Researcher: The target is a bacterial cytoplasmic protein, and the site is a mostly helical surface with adjoining loops. The binder is an antibody Fv, numbered sequentially along each chain.

Target: MDQQALIEAINQKMPFGKYAGLRLLELPEPYLVWFHSKGFPEGKLGQQLALIYEVKLNGLEGMLKPLLVPRTQG

Starting design: VH: EVQLVQSGAEVKKPGSSVKVSCKASGGTFNRYGISWVRQAPGQGLEWMGGIFSIYLGLNYAQKFQGRVTITADESTSTAYMELSSLRSEDTAVYYCARKKIGLFGLDSWGQGTLVTVSS VL: NFMLTQPHSVSESPGKTVTISCTRSSGSFDRNLVYWYQQRPGSAPTTVIYRANNRPSGVPDRFSGSIDSSSNSASLTISGLKTEDEADYYCQSFDIISFNMVFGGGTKLTVL

Predicted structure:
């Protein structure tokens, strides 16, 4: 895992579903647990969701929040 | 229940390489990662590197960058650690250990492989 | 990477309680990034605490873990000490930025 891929994953916007538009790091943990139980999508988004799932389960959000792109930019 | 079985003890000369194997029985690598941890005689545990998951990838401790290569063969459920340019301070017991998805720690340990580096 | 510092040794009598500390040198412990391993002489390590305060199946409930954010330390507490608890104990954490596991130096527990 390189740092650029990690930063890209946390800032990726969810393209569908109940939380569409949220950055992946912002997804609720229960939603990621649900995805894990059903299987992550194939491809890059699925790999990113699986990474965020492990981040959430291990309480790593606080260490990664500073790497989020500010969403209040107009 | 997954068991990790490592290859046997080795005696090596300085400057050579060693490759230790770690076979998982009762499971496959697609659901977990493998880390390598060594312990010199009378010393503590030292993380060398590991494959954390298919998503988090392969990472090495800075001390071993350039000397260690970690690989896995899913078809045989076997992981490998190769340490090159051996010197006497590399004499240690080398452990493999499993990282489960959702943990950044280790939950199953191999029996250990003694590598002795002597002239 | 940060370092994890443990006392070199601790001792206590059977039936009593011991606490083994693990102090992180820089940055904060995240709530779930602490693991504890027991290593009896001549044996491979075994996991006794995962994600700060959880016990694997088969680990007695007299083993417990905690994190104290004010001192930036984690603790392994063993109550009702038994002679079989005499072992080396290691804490371990993880650096998400470098993707490295970090082990403490280890603590020898003697049960007198």
């Amino acid at each position: 895992m390189d740092q650029q891929a990690l930063i890209e994953a946390i800032n990726q916007k969810m393209p569908f579903g109940k939380y569409a538009g949220l950055r992946l790091l912002e997804l609720p943990e229960p939603y990621l647990v649900w995805f894990h139980s059903k299987g992550f999508p194939e491809g890059k988004l699925g790999q990113q969701l699986a990474l965020i799932y492990e981040v959430k389960l291990n309480g790593l959000e606080g260490m990664l929040k500073p790497l989020l792109v500010p969403r209040t930019q107009g | 229940e997954v068991q990790l079985v490592q290859s046997g003890a080795e005696v090596k000369k300085p400057g050579s390489s060693v490759k230790v194997s770690c076979k998982a029985s009762g499971g496959t690598f697609n659901r977990y990662g493998i880390s390598w941890v060594r312990q010199a005689p009378g010393q503590g545990l030292e993380w060398m590197g590991g494959i954390f998951s298919i998503y988090l990838g392969l990472n090495y401790a800075q001390k071993f960058q350039g000397r260690v290569t970690i690989t896995a063969d899913e078809s045989t459920s076997t992981a490998y650690m190769e340490l090159s340019s051996l010197r006497s301070e590399d004499t240690a017991v080398y452990y493999c250990a499993r990282k489960k998805i959702g943990l950044f720690g280790l939950d199953s340990w191999g029996q250990g492989t003694l590598v002795t580096v002597s002239s | 990477n940060f370092m994890l510092t443990q006392p070199h040794s601790v001792s206590e009598s059977p039936g009593k309680t011991v606490t083994i500390s693990c102090t992180r040198s820089s940055g904060s412990f995240d709530r779930n990034l602490v693991y504890w391993y027991q290593q009896r002489p001549g044996s491979a390590p075994t996991t006794v605490i995962y994600r700060a305060n959880n016990r694997p199946s088969g680990v007695p409930d007299r083993f417990s873990g905690s994190i104290d954010s004010s001192s930036n330390s984690a603790s392994l507490t063993i109550s009702g000490l038994k002679t079989e608890d005499e072992a080396d104990y290691y804490c371990q954490s993880f650096d998400i930025i470098s993707f490295n596991m970090v082990f403490g130096g280890g603590t020898k527990l003697t049960v007198l």

Modeller: The structures are computed, and each change's effect is inferred from prediction rather than measured.

Researcher: Heavy-chain L56 rests against target L51 and E54. What does L56M do?

Modeller: Predicted binding is reduced, so the starting design remains the current lead. The mutant has no reliable pose, leaving the cause unclear.

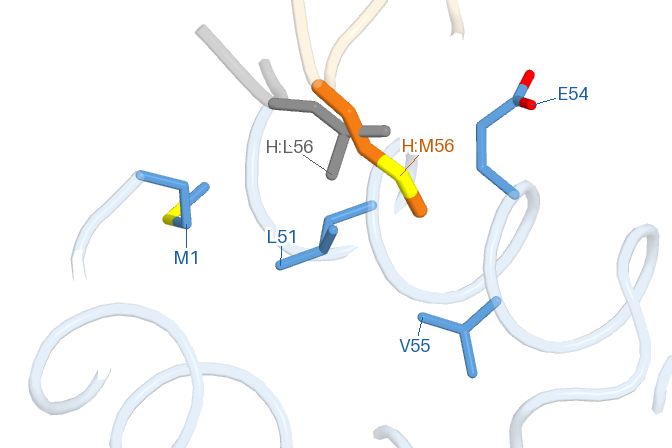
Heavy-chain L56M is shown near target L51 and E54, with the old side chain gray, the new one orange and target residues blue. Each close-up shows one of several predicted models, with close polar atoms joined by dashes; some don't hold up in repeat predictions, and the text doesn't count them.

Researcher: And heavy-chain Y55W + light-chain F99S? Y55 touches target A50, and F99 touches target M1 and L6.

Modeller: That comes out far behind in the prediction. Its placement is uncertain, but the larger ring may fit poorly, or serine may sacrifice nonpolar packing.

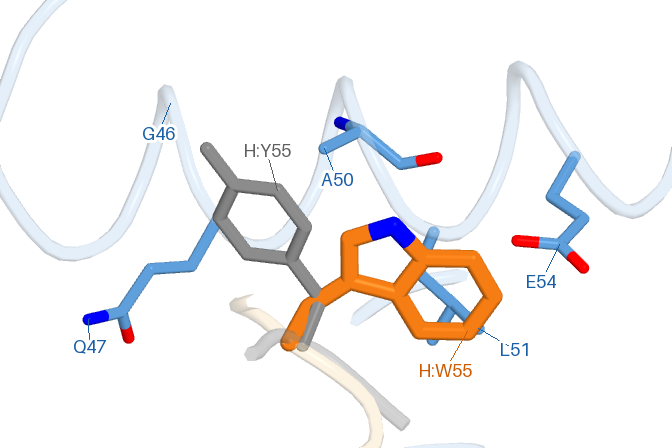
Heavy-chain Y55W is shown with target Q47, A50 and L51.

Researcher: What about heavy-chain I101H + light-chain D30H? I101 grazes target H36, Y53 and E54, while D30 lies against target M63.

Modeller: Predicted binding is improved, making this the current lead. Light-chain H30 hydrogen-bonds to the target G59 backbone and packs against L60 and M63, whereas heavy-chain H101 only brushes target E54. That suggests H30 contributes more, though the changes come together and other contacts also rearrange.

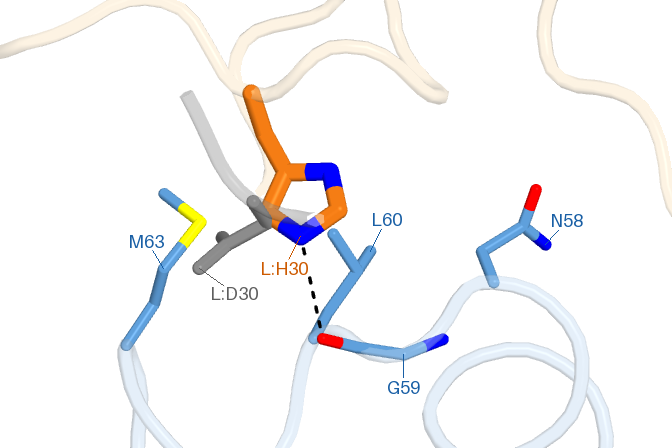
Light-chain D30H is shown with target G59, L60 and M63.

Researcher: Heavy-chain L58 skims target M1, and light-chain R51 now hydrogen-bonds to target N58. How does L58F + R51L fare?

Modeller: It is predicted to weaken binding greatly. Neither new residue keeps a steady target contact. Leucine cannot replace arginine's side-chain hydrogen bond, which may explain part of the loss.

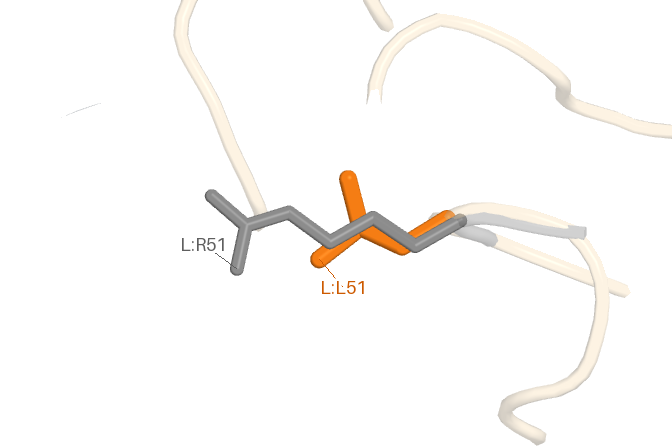
Light-chain R51L is shown with the old binder laid onto the new pose.

Researcher: And heavy-chain Y55L + light-chain N32Q? Y55 contacts target F40 and A50, N32 contacts target N58, and they hydrogen-bond to the F40 and N58 backbones respectively.

Modeller: Predicted binding falls sharply, and no dependable pose emerges. Losing tyrosine's ring and hydroxyl could matter, as could lengthening the amide side chain.

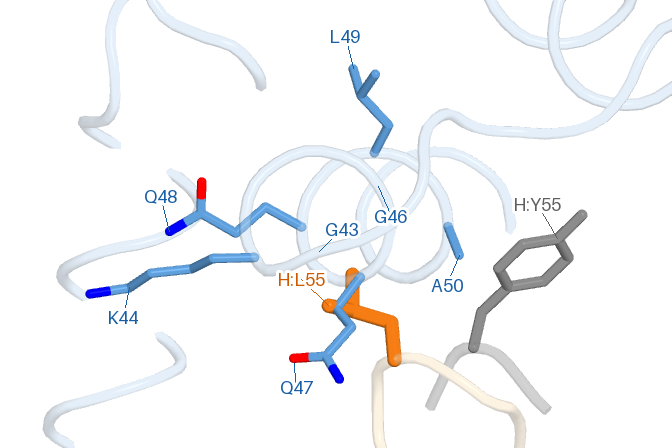
Heavy-chain Y55L is overlaid on the earlier pose near target Q47 and A50.

Researcher: The backbone of heavy-chain G102 hydrogen-bonds to target N58, while light-chain I96 lightly touches target L6, L60, M63 and L64. What happens with G102P + I96E?

Modeller: The pair is predicted to destabilize the complex severely. Its geometry is unresolved, but proline restricts the backbone and glutamate brings charge toward a nonpolar patch, so either could be costly.

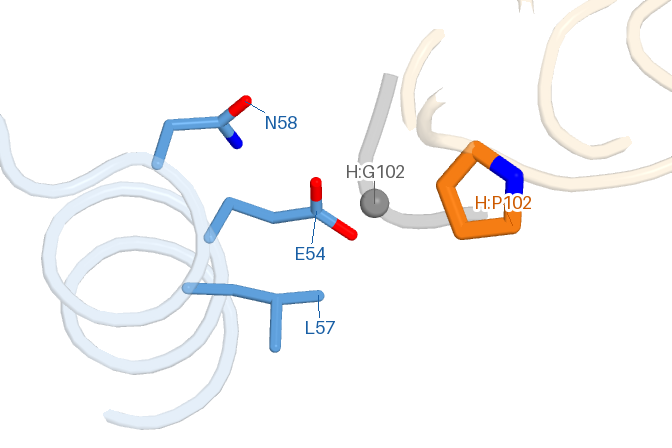
Heavy-chain G102P is overlaid on the earlier pose near target E54, L57 and N58.

Researcher: What of heavy-chain H101I + light-chain I97L? H101 brushes target E54, and I97 sits against target Q3.

Modeller: This comes out ahead in the prediction and becomes the current lead. The restored I101 still only grazes E54, while L97 keeps the Q3 packing and adds a hydrogen bond between their backbones. Leucine's different branching may let CDR-L3 settle better, although its effect is not isolated.

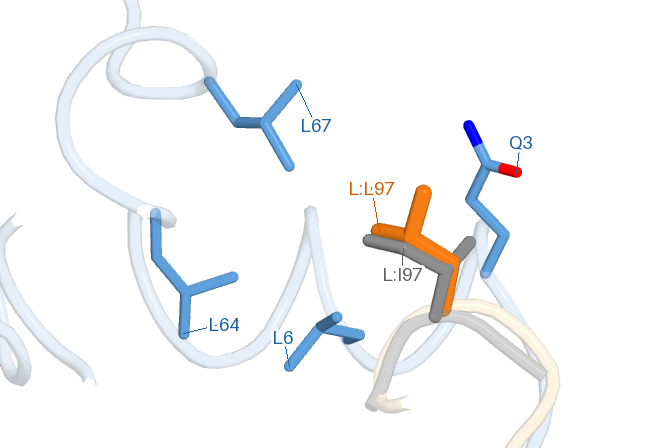
Light-chain I97L is shown with target Q3, L6, L64 and L67.

Researcher: And heavy-chain N59R + light-chain H30S? N59 hydrogen-bonds to the target M1 backbone, while H30 bonds to the target G59 backbone and touches L60.

Modeller: Predicted binding is reduced. R59 packs against M1 without the bond, and S30 bonds to the target N58 backbone instead, leaving L60. Light-chain L97 also loses its backbone bond. Serine may be too small to fill both of histidine's roles.

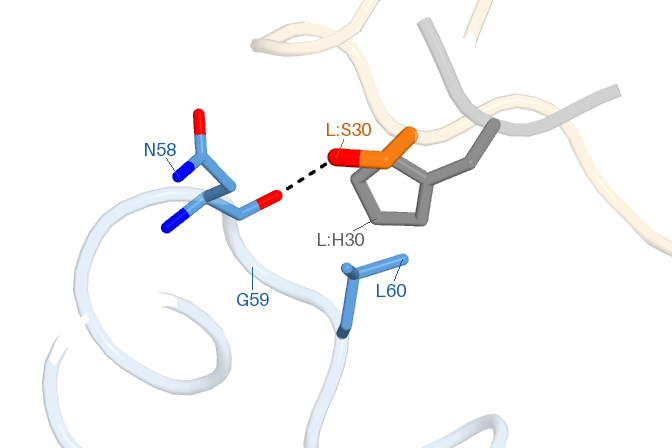
Light-chain H30S is shown with target N58, G59 and L60.

Researcher: Heavy-chain Y55 rests on target F40 and A50, and light-chain N32 bonds to the target N58 backbone. What about Y55V + N32L?

Modeller: It falls far behind in the prediction. The pose shifts, with V55 meeting target Q47 and Q48, and L32 meeting target L57 and N58. The hydrogen bonds to N58 from light-chain positions 32 and 51 and heavy-chain G102 disappear, and the new packing apparently cannot compensate.

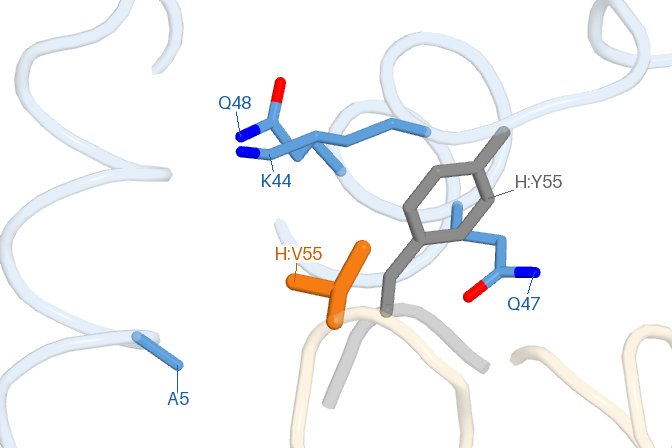
Heavy-chain Y55V is shown near target Q47 and Q48, with the old binder laid onto the new pose.

Researcher: How about heavy-chain G102W + light-chain I96F? The G102 backbone bonds to target E54 and N58, and I96 contacts target M63.

Modeller: That is predicted to weaken binding. F96 reaches target L6, V55, L60 and M63, but W102 merely skims N58. The lost glycine bonds may outweigh the wider packing, even though heavy-chain I101 gains a backbone bond to target N58.

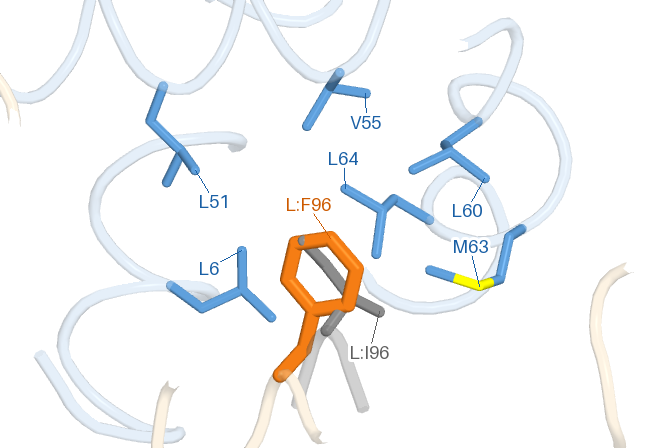
Light-chain I96F is shown with target L6, V55, L60 and M63.

Researcher: Heavy-chain K99, in CDR-H3, forms a salt bridge with target E54. What does K99R do alone?

Modeller: It is predicted to stabilize the complex, and joins the current lead. R99 makes the same salt bridge, so the contacts do not explain the gain. Arginine's broad, flat charged group may meet the carboxylate with better geometry.

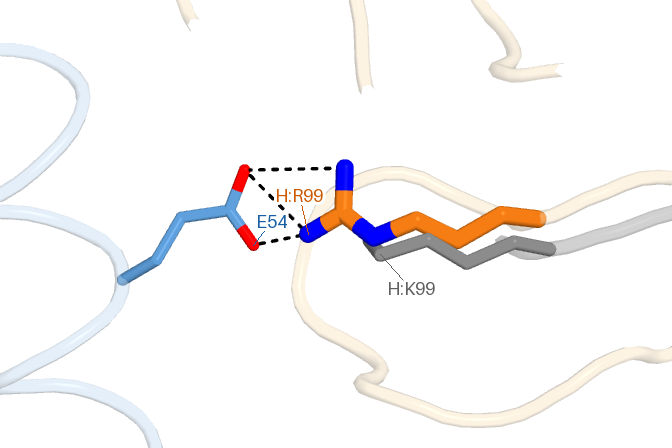
Heavy-chain K99R is shown with target E54.

Researcher: And heavy-chain N59V + light-chain F99I? N59 now just grazes target M1, while F99 lies against target M1 and L51.

Modeller: Predicted binding is greatly reduced. V59 stays marginal, and I99 contacts target M1, D2 and L6 but no longer L51. Phenylalanine's reach and flat shape may suit this spot better.

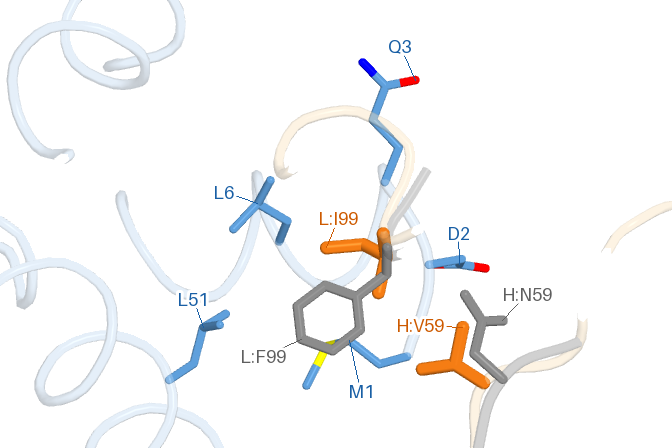
Light-chain F99I and heavy-chain N59V are shown with target M1, D2, L6 and L51.

Researcher: Heavy-chain L103 brushes target E54, and light-chain L97 shares a backbone bond with target Q3. What follows from L103D + L97K?

Modeller: A large loss in predicted binding. D103 remains near E54, where like charges may repel, and K97 trades the Q3 bond for contact with target M63. Light-chain hydrogen bonds to target N58 and G59 also go.

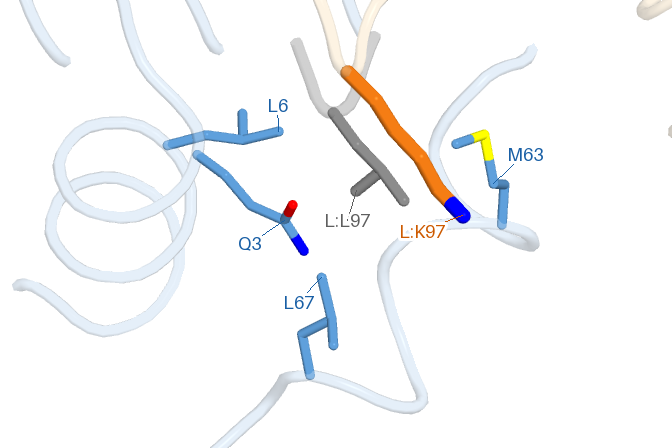
Light-chain L97K is shown with target Q3 and M63.

Researcher: What about light-chain N32Y + F99W? N32 touches target N58 and bonds to its backbone, and F99 touches target M1 and L51.

Modeller: The prediction puts it far behind the current lead. Both larger rings keep those packing partners, but Y32 lacks the hydrogen bond, and light-chain R51 loses its own to N58. Extra bulk may disturb this polar cluster.

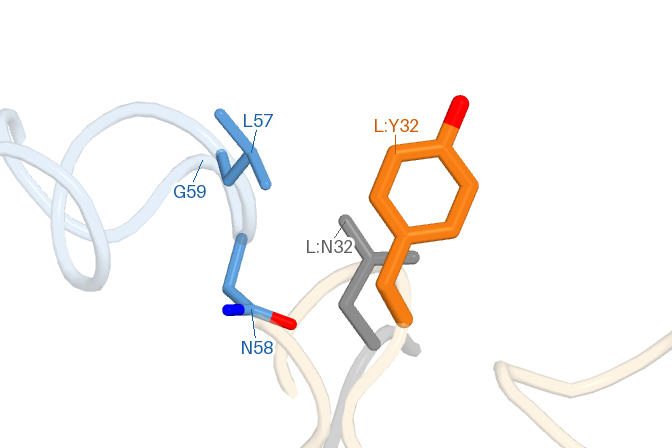
Light-chain N32Y is shown with target L57, N58 and G59.

Researcher: Light-chain I96 packs against target M63. How does I96T fare?

Modeller: It is predicted to weaken binding sharply. T96 only skims target L6, L60 and M63. Threonine is branched like isoleucine but smaller and polar, so this single change suggests the patch needs nonpolar bulk.

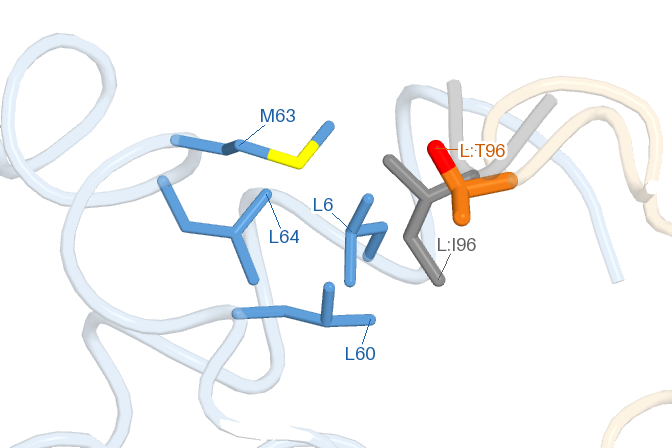
Light-chain I96T is shown with target L6, L60, M63 and L64.

Researcher: And heavy-chain N59R + light-chain L33Y? N59 hardly reaches target M1, while L33 rests on target L60.

Modeller: The complex is predicted to be much less stable, with no trustworthy pose. Tyrosine might crowd L60, but N59R also appears in an earlier mutant that falls behind, so either could be responsible.

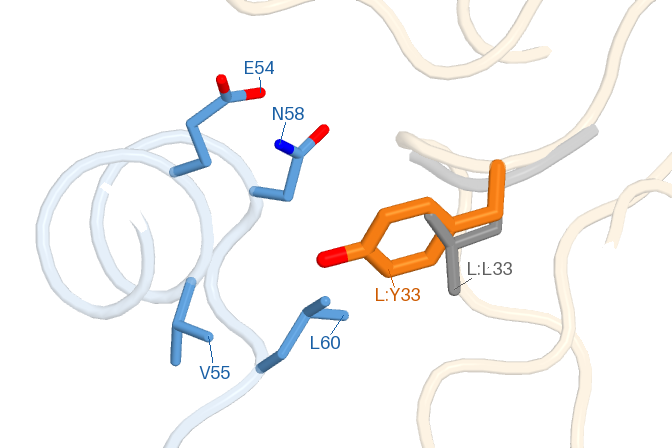
Light-chain L33Y is overlaid on the earlier pose near target N58 and L60.

Researcher: What does light-chain L33P + I96L do? The old residues contact target L60 and M63 respectively.

Modeller: Predicted binding drops steeply. P33 still meets L60, and L96 spreads across target L6, V55, L60, M63 and L64. However, light-chain H30 and N32 lose their bonds to the target backbone, possibly because proline reshapes CDR-L1.

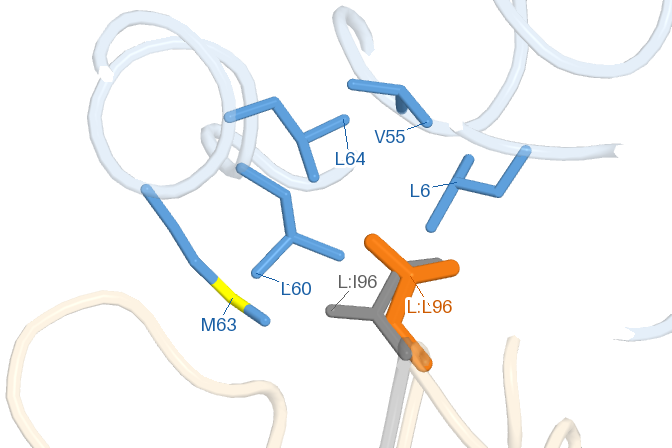
Light-chain I96L is shown with target L6, V55, L60, M63 and L64.

Researcher: And heavy-chain Y55N + light-chain R51L? Y55 lies against target F40 and A50, and R51 hydrogen-bonds to target N58.

Modeller: It comes out far behind in the prediction. N55 keeps both partners, but L51 scarcely reaches N58, and light-chain N32 loses its hold there too. Both mutants containing R51L fare poorly, which suggests arginine supports this cluster, though neither isolates it.

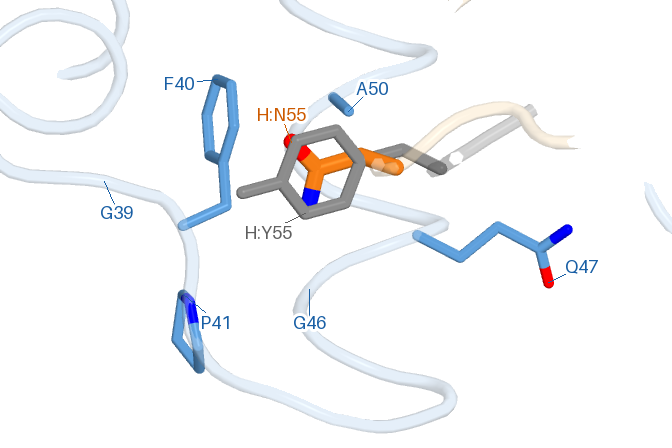
Heavy-chain Y55N is shown with target F40 and A50.

Researcher: Which design ranks best overall?

Modeller: The one carrying heavy-chain K99R + light-chain D30H + light-chain I97L. Its predicted binding is greatly improved over the start, and its interface is modelled with confidence.

Final design: VH: EVQLVQSGAEVKKPGSSVKVSCKASGGTFNRYGISWVRQAPGQGLEWMGGIFSIYLGLNYAQKFQGRVTITADESTSTAYMELSSLRSEDTAVYYCARRKIGLFGLDSWGQGTLVTVSS VL: NFMLTQPHSVSESPGKTVTISCTRSSGSFHRNLVYWYQQRPGSAPTTVIYRANNRPSGVPDRFSGSIDSSSNSASLTISGLKTEDEADYYCQSFDILSFNMVFGGGTKLTVL

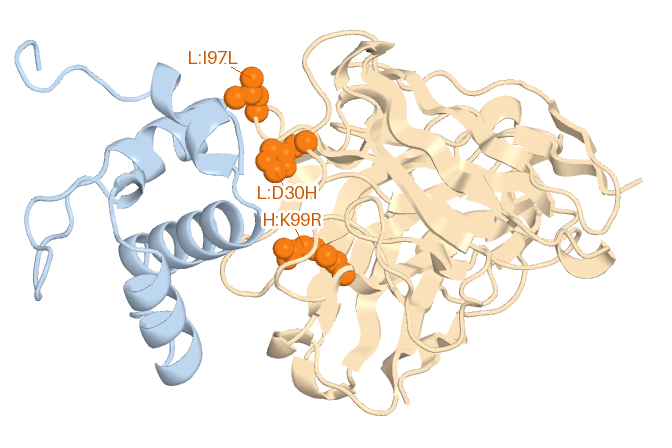
The final complex is shown with the target pale blue, the binder pale orange and side chains that differ from the start as orange spheres.

Researcher: So what does this target want from a binder?

Modeller: The predictions favor a polar center with nonpolar packing around it. At the center, target E54 pairs with a positive charge at heavy-chain 99, preferably arginine. Target N58 takes hydrogen bonds from the heavy-chain G102 backbone and from light-chain N32 and R51, while light-chain H30 bonds to the target G59 backbone and covers L60.

Around that, they favor heavy-chain Y55 and L56 across target F40, A50 and L51, and heavy-chain F104 against target E54 and N58. Nonpolar light-chain L33, I96 and F99 meet target L60, M63 and the M1 and L51 pair respectively, and light-chain L97 bonds through its backbone to target Q3.

They disfavor threonine at light-chain 96 and methionine at heavy-chain 56. Less certainly, because those changes come in pairs, they argue against proline in the contact loops, new charges beside nonpolar patches, and replacing heavy-chain Y55 or light-chain F99. Mutants that gain packing while giving up hydrogen bonds around target N58 consistently come out behind in the prediction.